# Side-chain variation in an antibody Fv modelled against a Sel1 repeat protein

The target is a Sel1 repeat family protein from Verrucomicrobiota, or possibly one domain of it: MNERIGELKIKAQNGDVHAQTYLGYIYEMGRGVNKHLRESSQWYLMAAKSGNRYAIEALEEIRRSSTGL

The starting binder is an antibody Fv: VH: QVQLQQSGPRLVRPSQTLSLTCAISGDSITNPMDSWNWIRQSPSRGLEWLGYTFYLDRWNNDYAVSVKSRITVNPDTSRNQFTLQLNSVTPEDTALYYCARIYPVLHDWYWGQGTLVTVSS VL: QSALTQPASVSGSPGQSITISCTGTSSIIGNSRLVSWYQQHPDKAPKVLLYYASRRASGVSSRFSGSKSGNTASLTISGLQAEDQADYHCSSEASSGSYVFGGGTKLTVL

A model of the two together, with the target as the first chain:
Amino acid sequence: MNERIGELKIKAQNGDVHAQTYLGYIYEMGRGVNKHLRESSQWYLMAAKSGNRYAIEALEEIRRSSTGL
Amino acid sequence: QVQLQQSGPRLVRPSQTLSLTCAISGDSITNPMDSWNWIRQSPSRGLEWLGYTFYLDRWNNDYAVSVKSRITVNPDTSRNQFTLQLNSVTPEDTALYYCARIYPVLHDWYWGQGTLVTVSS
Amino acid sequence: QSALTQPASVSGSPGQSITISCTGTSSIIGNSRLVSWYQQHPDKAPKVLLYYASRRASGVSSRFSGSKSGNTASLTISGLQAEDQADYHCSSEASSGSYVFGGGTKLTVL
Repeated sequence: MNERIGELKIKAQNGDVHAQTYLGYIYEMGRGVNKHLRESSQWYLMAAKSGNRYAIEALEEIRRSSTGL
Repeated sequence: QVQLQQSGPRLVRPSQTLSLTCAISGDSITNPMDSWNWIRQSPSRGLEWLGYTFYLDRWNNDYAVSVKSRITVNPDTSRNQFTLQLNSVTPEDTALYYCARIYPVLHDWYWGQGTLVTVSS
Repeated sequence: QSALTQPASVSGSPGQSITISCTGTSSIIGNSRLVSWYQQHPDKAPKVLLYYASRRASGVSSRFSGSKSGNTASLTISGLQAEDQADYHCSSEASSGSYVFGGGTKLTVL
């Protein structure tokens, strides 16, 4: 894990909804990091609480996919 | 507003390397939330994603299996542009080539103007 | 040849409904939620219609709807209009953010 991801995590923890949504995305897809659905869902949940539509849709789809596995 | 301007040759001989350039304005190529993509379109294969580069603490790349052995996508931060290099082309590589900036979390796709490349003797 | 299979062409009359299928594997469609649909008019770049298989992009008419069942995603266009005559593409975003497209479907409005 490198400095840029750490900086994004600090921004996300401080309420930056774009950082929260992006962290959810990269961990969900394994984009530049190893895929990690639990961490992805945690970040998406923070963004979804602020009304971020991408995160809301992503969480709904993750739940749907888990039940279809 | 993000704009993508393509440049490169329109005719390439078989066995040569196809090289195209995409210049970016209104955004930085190192913006970690974007990926910088090449896509081509032909009547026989339709739309075909070729590959991307993006910066997240390092440059990250991935390529379509169909071209993985012949393709490179290279960023150039000093010029804020990225290139497609496709080696050993054949007439099957004749297509309309697009560069695209994709911001996946907003489903934003910004396309270059397209370059029709003919591979022919 | 495409990892996603679409019919080459479909047609319908104004006011009718048509459905375009996009079939792949479990890894590309069945277990992927990042299925998208694009409309492409002649000489233009594709435009996103649907994402997450069924969510309409901003400004897209409710006449366009989508679904996914098993390894098949479907685009339905109701109340066909002349301007719907275009090429339609499906795609999936695989792990690491790579994409695959279907071969495209030419819709003719008769």

The site is largely helical. The VH loops meet target Arg4 and Ile5, a patch formed by His18, Tyr22 and Tyr25, and the loop around Arg31. VL shares Tyr25 and extends to target Arg53, Tyr54 and Glu57. Binder residues are labelled VH or VL, unlabelled residues belong to the target, and numbering is sequential along each chain. Nothing here is measured: every structure and outcome is computed.

Each step is compared with the current lead, initially the starting Fv.

## The central tyrosines and their surroundings

With VH M33G and VL E93L, the predicted interface is worse than that of the current lead. VH Met33 rests against His18 and Tyr22, while VL Glu93 hydrogen-bonds to Tyr25. The variant has no reliable pose, and either the missing side chain or the lost polar group could be responsible.

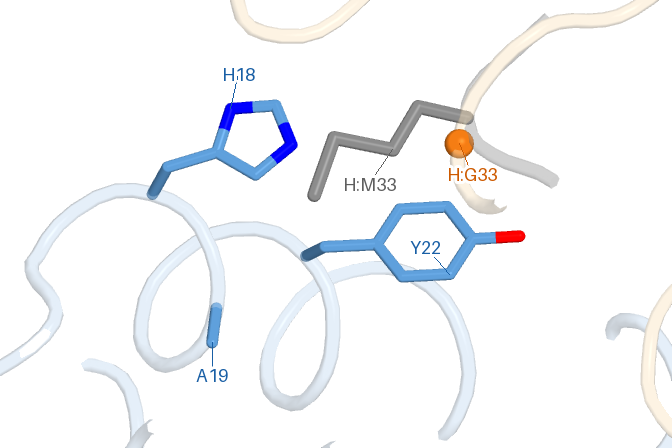
VH M33G is shown with the old side chain in gray, the new residue in orange, and target His18, Ala19 and Tyr22 in blue. Dashes in these pictures mark polar contacts in a single prediction; only those that persist from model to model count as bonds in the text.

The binder bearing VL S96N is predicted to perform much like the current lead, which is retained. Serine only grazes Met29 and Arg31, and asparagine makes no persistent contact, suggesting that neither contributes much.

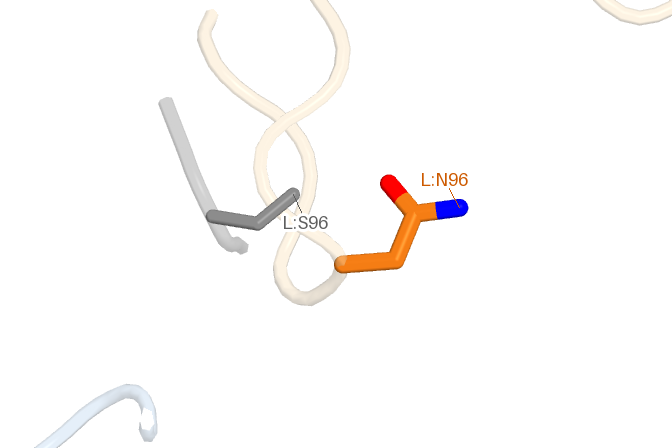
VL S96N is shown with the old binder superposed on the new pose and no target residue near enough to draw.

VH F54W together with VH V105M moves predicted binding downward. VH Phe54 lies against Arg31 and Gly32, and VH Val105, in CDR-H3, sits among Thr21, Tyr22, Tyr25 and Tyr54. Larger side chains may crowd these sites, although the variant's placement is too uncertain to confirm this.

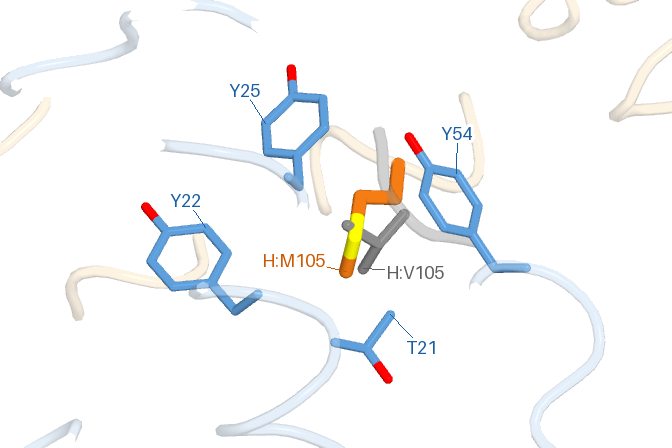
VH M105 replaces valine (V105M) among target Thr21, Tyr22, Tyr25 and Tyr54.

For the VL E93D variant, binding is expected to deteriorate. Aspartate keeps the charge of this CDR-L3 residue but is one methylene shorter. No dependable pose emerges, but a plausible inference is that the hydrogen bond to Tyr25 needs the reach of glutamate.

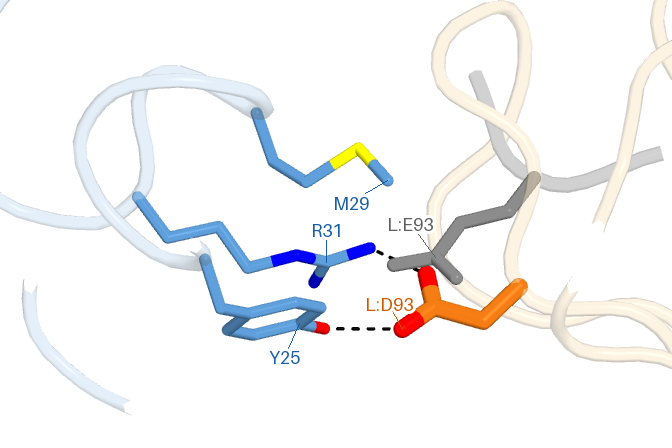
VL E93D appears beside target Tyr25, Met29 and Arg31.

Modelling places VH N60H with VL E93F below the current lead. VH Asn60 merely brushes Gly32, whereas VL Glu93 makes a hydrogen bond to Tyr25 that phenylalanine cannot reproduce. That loss is a reasonable suspect, but the new contacts are unresolved and the two effects cannot be separated.

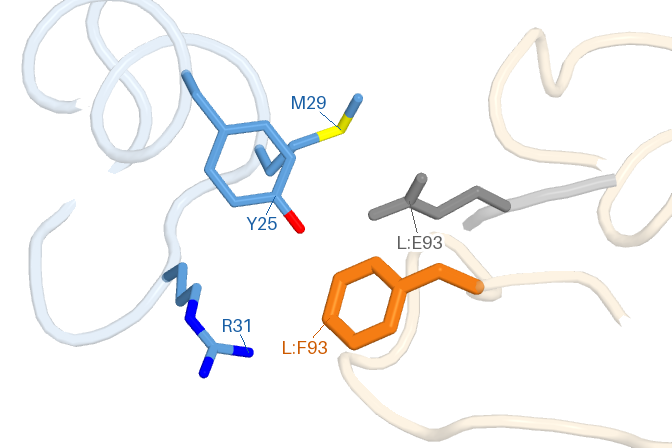
VL E93F is drawn with target Tyr25, Met29 and Arg31.

With VH M33L alone, the computed interface is worse than that of the current lead. Leucine remains hydrophobic, but being shorter and branched it may follow the rings of His18 and Tyr22 less well than methionine. Although its pose is uncertain, hydrophobicity alone seems insufficient here.

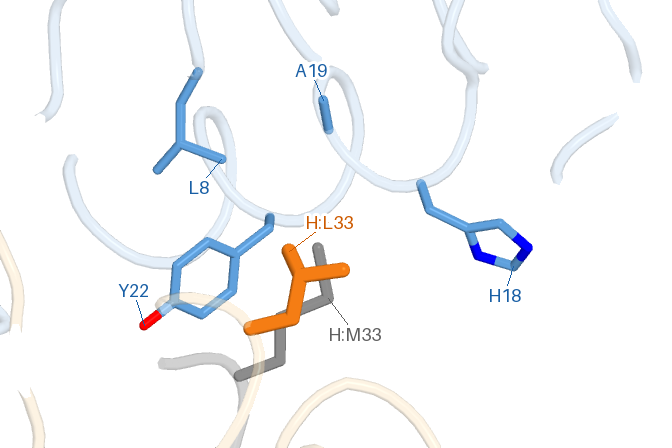
VH M33L is shown near target Leu8, His18, Ala19 and Tyr22.

## The VL flank

The binder bearing VL R55K and VL E93F is predicted to underperform the current lead. VL Arg55, in CDR-L2, forms a salt bridge with Glu57 but also lies against the positively charged Arg53. Lysine keeps that charge, while phenylalanine again removes the hydrogen-bonding partner of Tyr25. The variant cannot be placed reliably, so the cause remains open.

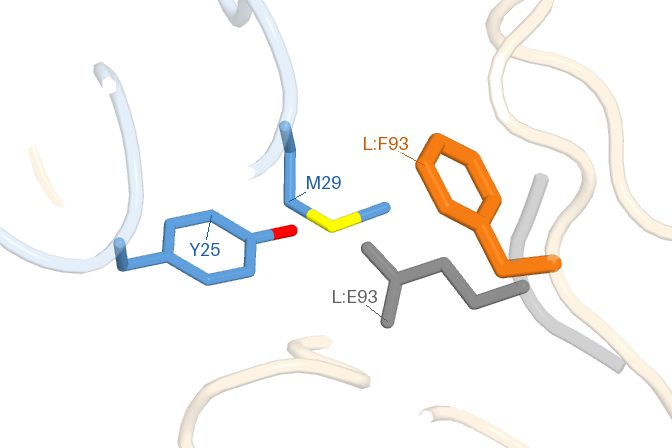
VL E93F is superposed on the earlier design's pose beside target Tyr25 and Met29.

For VL S32D with VL A94L, the predicted direction of binding is downward. VL Ser32 is in marginal contact with Glu61, and VL Ala94 has no stable target partner. Aspartate might repel Glu61, or leucine might disturb CDR-L3, but no trustworthy pose supports either explanation.

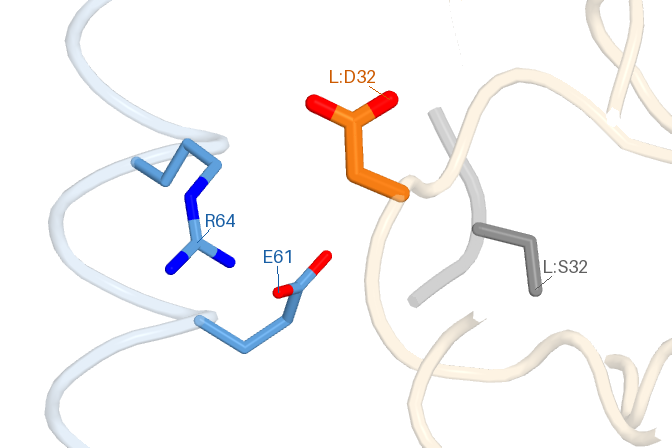
VL S32D is overlaid on the earlier design's pose near target Glu61 and Arg64.

## The surface around His18

For the VH M33Y variant, predicted binding improves greatly, and it becomes the current lead. Tyrosine keeps the contacts of this CDR-H1 position with His18 and Tyr22 and also reaches Leu8. A broad, rigid ring probably covers this aromatic and aliphatic surface better than methionine does. Elsewhere, VH Asp57 gains contact with Glu3, and VL Arg33 gains a hydrogen bond to Tyr44.

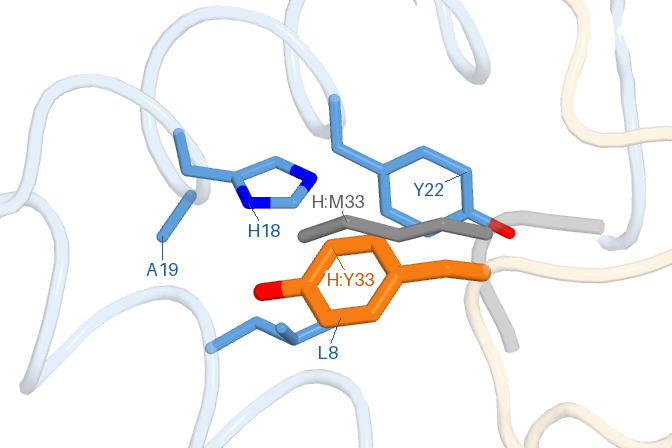
VH M33Y is shown with target Leu8, His18, Ala19 and Tyr22.

The calculations put VH Y33R with VH Y55D below the current lead. Arginine retains Tyr22 but loses Leu8 and His18. The new aspartate exchanges packing against Arg4 for a salt bridge with it, and VH Asp57 loses contact with Glu3. The added charge pair apparently fails to compensate for the lost packing.

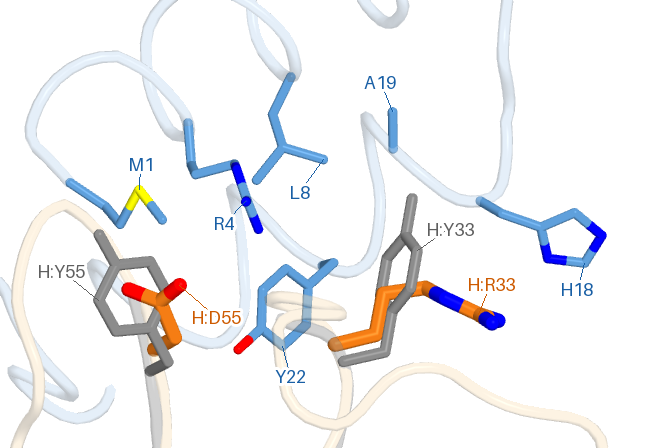
VH Y33R and VH Y55D appear with target Arg4, Leu8, His18 and Tyr22.

With VH Y103F, the modelled interface is worse than that of the current lead. This CDR-H3 tyrosine both touches His18 and hydrogen-bonds to it, whereas phenylalanine holds no lasting contact. Since only a hydroxyl is removed, the step suggests that the polar bond matters. VH Asp57 also loses its bond to the Arg4 backbone, and contact with Glu3 passes from it to VH Pro32.

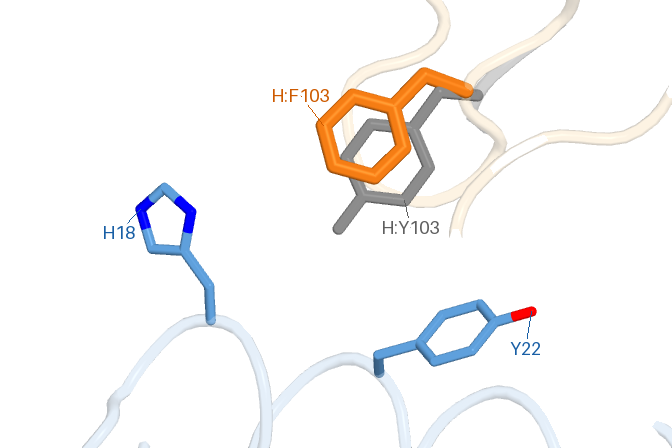
VH Y103F is drawn beside target His18 and Tyr22.

## Charged positions across the site

The binder bearing VH D57G and VL R33E is predicted to fall far short of the current lead. VH Asp57 hydrogen-bonds to the backbone of Glu3, Arg4 and Ile5. VL Arg33 forms a salt bridge with Glu28, hydrogen-bonds to Tyr44 and Tyr54, and lies against Glu57 and Glu61. No credible pose results, but glycine removes the carboxylate and glutamate brings negative charge to an acidic patch, so both could contribute.

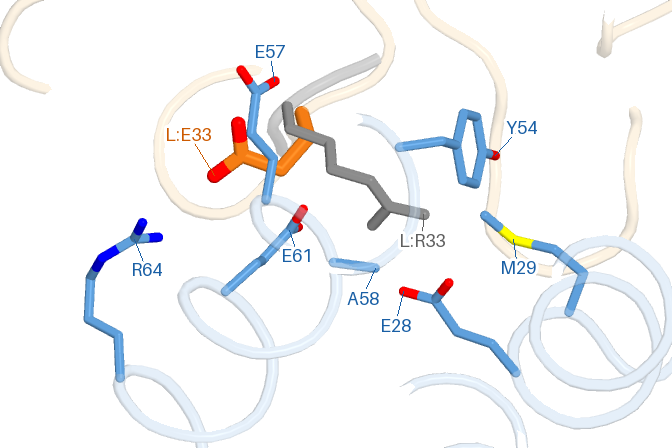
VL R33E is superposed on the earlier design's pose among target Glu28, Tyr54, Glu57 and Glu61.

VH Y103D with VL R55L moves predicted binding sharply upward, and both substitutions join VH Tyr33 in the current lead. Aspartate gives up the ring's packing but preserves a hydrogen bond to His18. Leucine lies against Arg53 and Glu57, plausibly using their aliphatic stems while relieving repulsion from Arg53. New contacts also join VH Tyr33 to Ala19, VH Pro104 to Tyr22 and VL Tyr51 to Tyr54, although VL Arg33 loses its bond to Tyr44. Neither substitution can be credited alone.

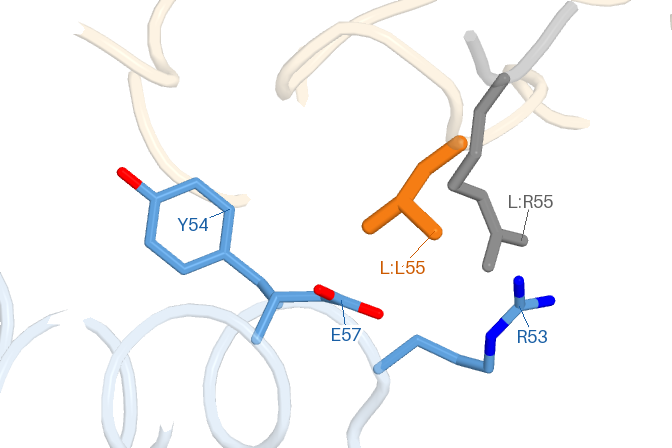
VL R55L is shown beside target Arg53, Tyr54 and Glu57.

## The Arg31 loop and neighbouring helices

For the variant with VL E93Y and VL G97W, binding is expected to deteriorate severely. Tyrosine meets Met29, abandoning the hydrogen bond and packing that glutamate makes with Tyr25. Tryptophan contacts Gly30, where glycine only skims Tyr25 and Arg31. VH Asp57 gains Asn2 and VL Tyr52 loses Ala58. The added bulk may fit poorly or simply fail to replace the Tyr25 interaction.

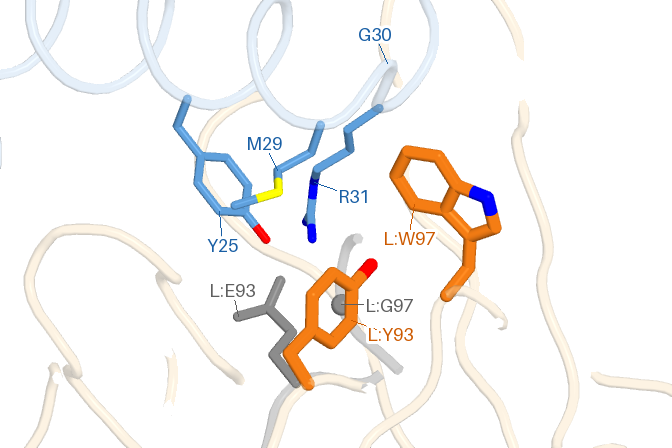
VL G97W and VL E93Y appear with target Tyr25, Met29, Gly30 and Arg31, with the old binder superposed on the new pose.

Modelling places VH Y33F with VH D34V above the current lead, and both are carried forward. Phenylalanine covers Leu8, His18, Ala19 and Tyr22 just as tyrosine does, and valine, like the aspartate it replaces, hardly reaches Arg31. The contacts do not explain the gain, though less polar side chains may cost less to remove from water.

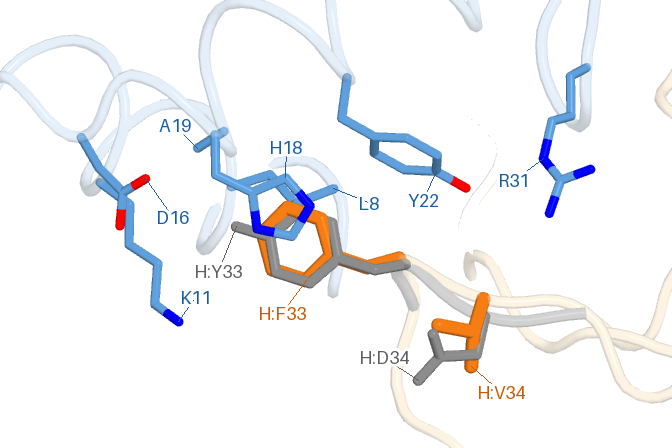
VH Y33F and VH D34V are drawn with target Leu8, His18, Ala19, Tyr22 and Arg31.

With VH D57H, the predicted interface is far worse than that of the current lead. Histidine still touches Ile5 but bonds to the backbone of Gly32 instead of Arg4 and Ile5, and VL Leu55 loses contact with Glu57. Aspartate probably suits this CDR-H2 position because the start of a helix exposes backbone amides that a carboxylate can cap.

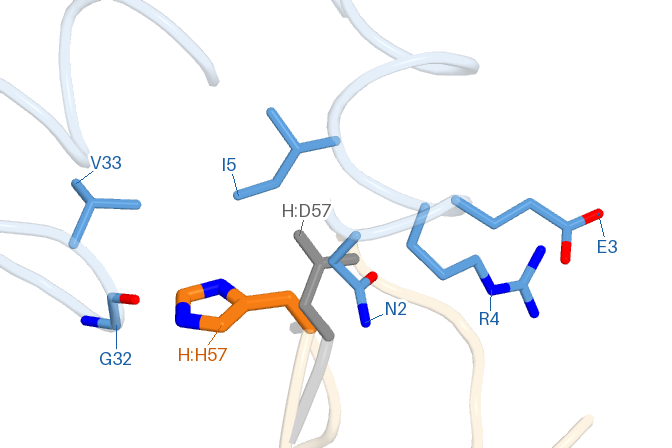
VH D57H is shown among target Asn2, Glu3, Arg4, Ile5, Gly32 and Val33.

## The interface as a whole

The best design overall carries VH M33F, VH D34V, VH Y103D and VL R55L, and is predicted to bind far better than the start: VH: QVQLQQSGPRLVRPSQTLSLTCAISGDSITNPFVSWNWIRQSPSRGLEWLGYTFYLDRWNNDYAVSVKSRITVNPDTSRNQFTLQLNSVTPEDTALYYCARIDPVLHDWYWGQGTLVTVSS VL: QSALTQPASVSGSPGQSITISCTGTSSIIGNSRLVSWYQQHPDKAPKVLLYYASLRASGVSSRFSGSKSGNTASLTISGLQAEDQADYHCSSEASSGSYVFGGGTKLTVL

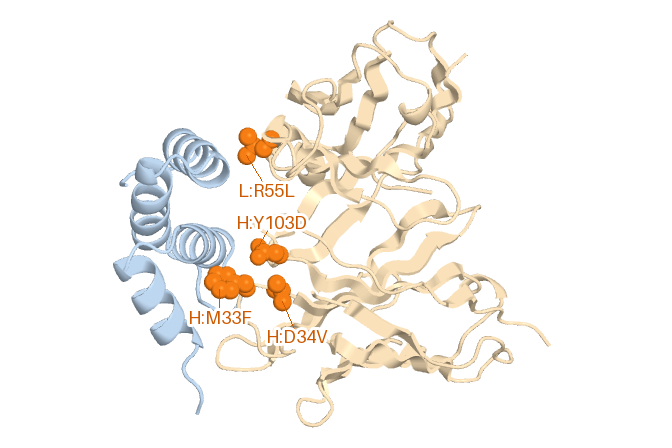
The final complex shows the target in pale blue, the binder in pale orange and the side chains that differ from the start as orange spheres.

The predictions favor an aromatic ring at VH 33, covering Leu8, His18, Ala19 and Tyr22, with compact VH Pro104 and VH Val105 against the central tyrosines. Around this core they favor well-placed polar groups: VH Asp57 at the backbone of Arg4 and Ile5, VL Glu93 reaching Tyr25, and a hydrogen-bonding partner for His18 at VH 103. Aspartate at VH 103, valine at VH 34 and an uncharged leucine at VL 55 beside Arg53 are supported only as members of paired substitutions.

The predictions disfavor leucine at VH 33, phenylalanine at VH 103, histidine at VH 57 and a shorter acid at VL 93. Paired steps also caution against glycine or arginine at VH 33, hydrophobic or aromatic residues at VL 93, extra bulk at VH 54 and VH 105, and negative charge at VL 33 facing the target's glutamates.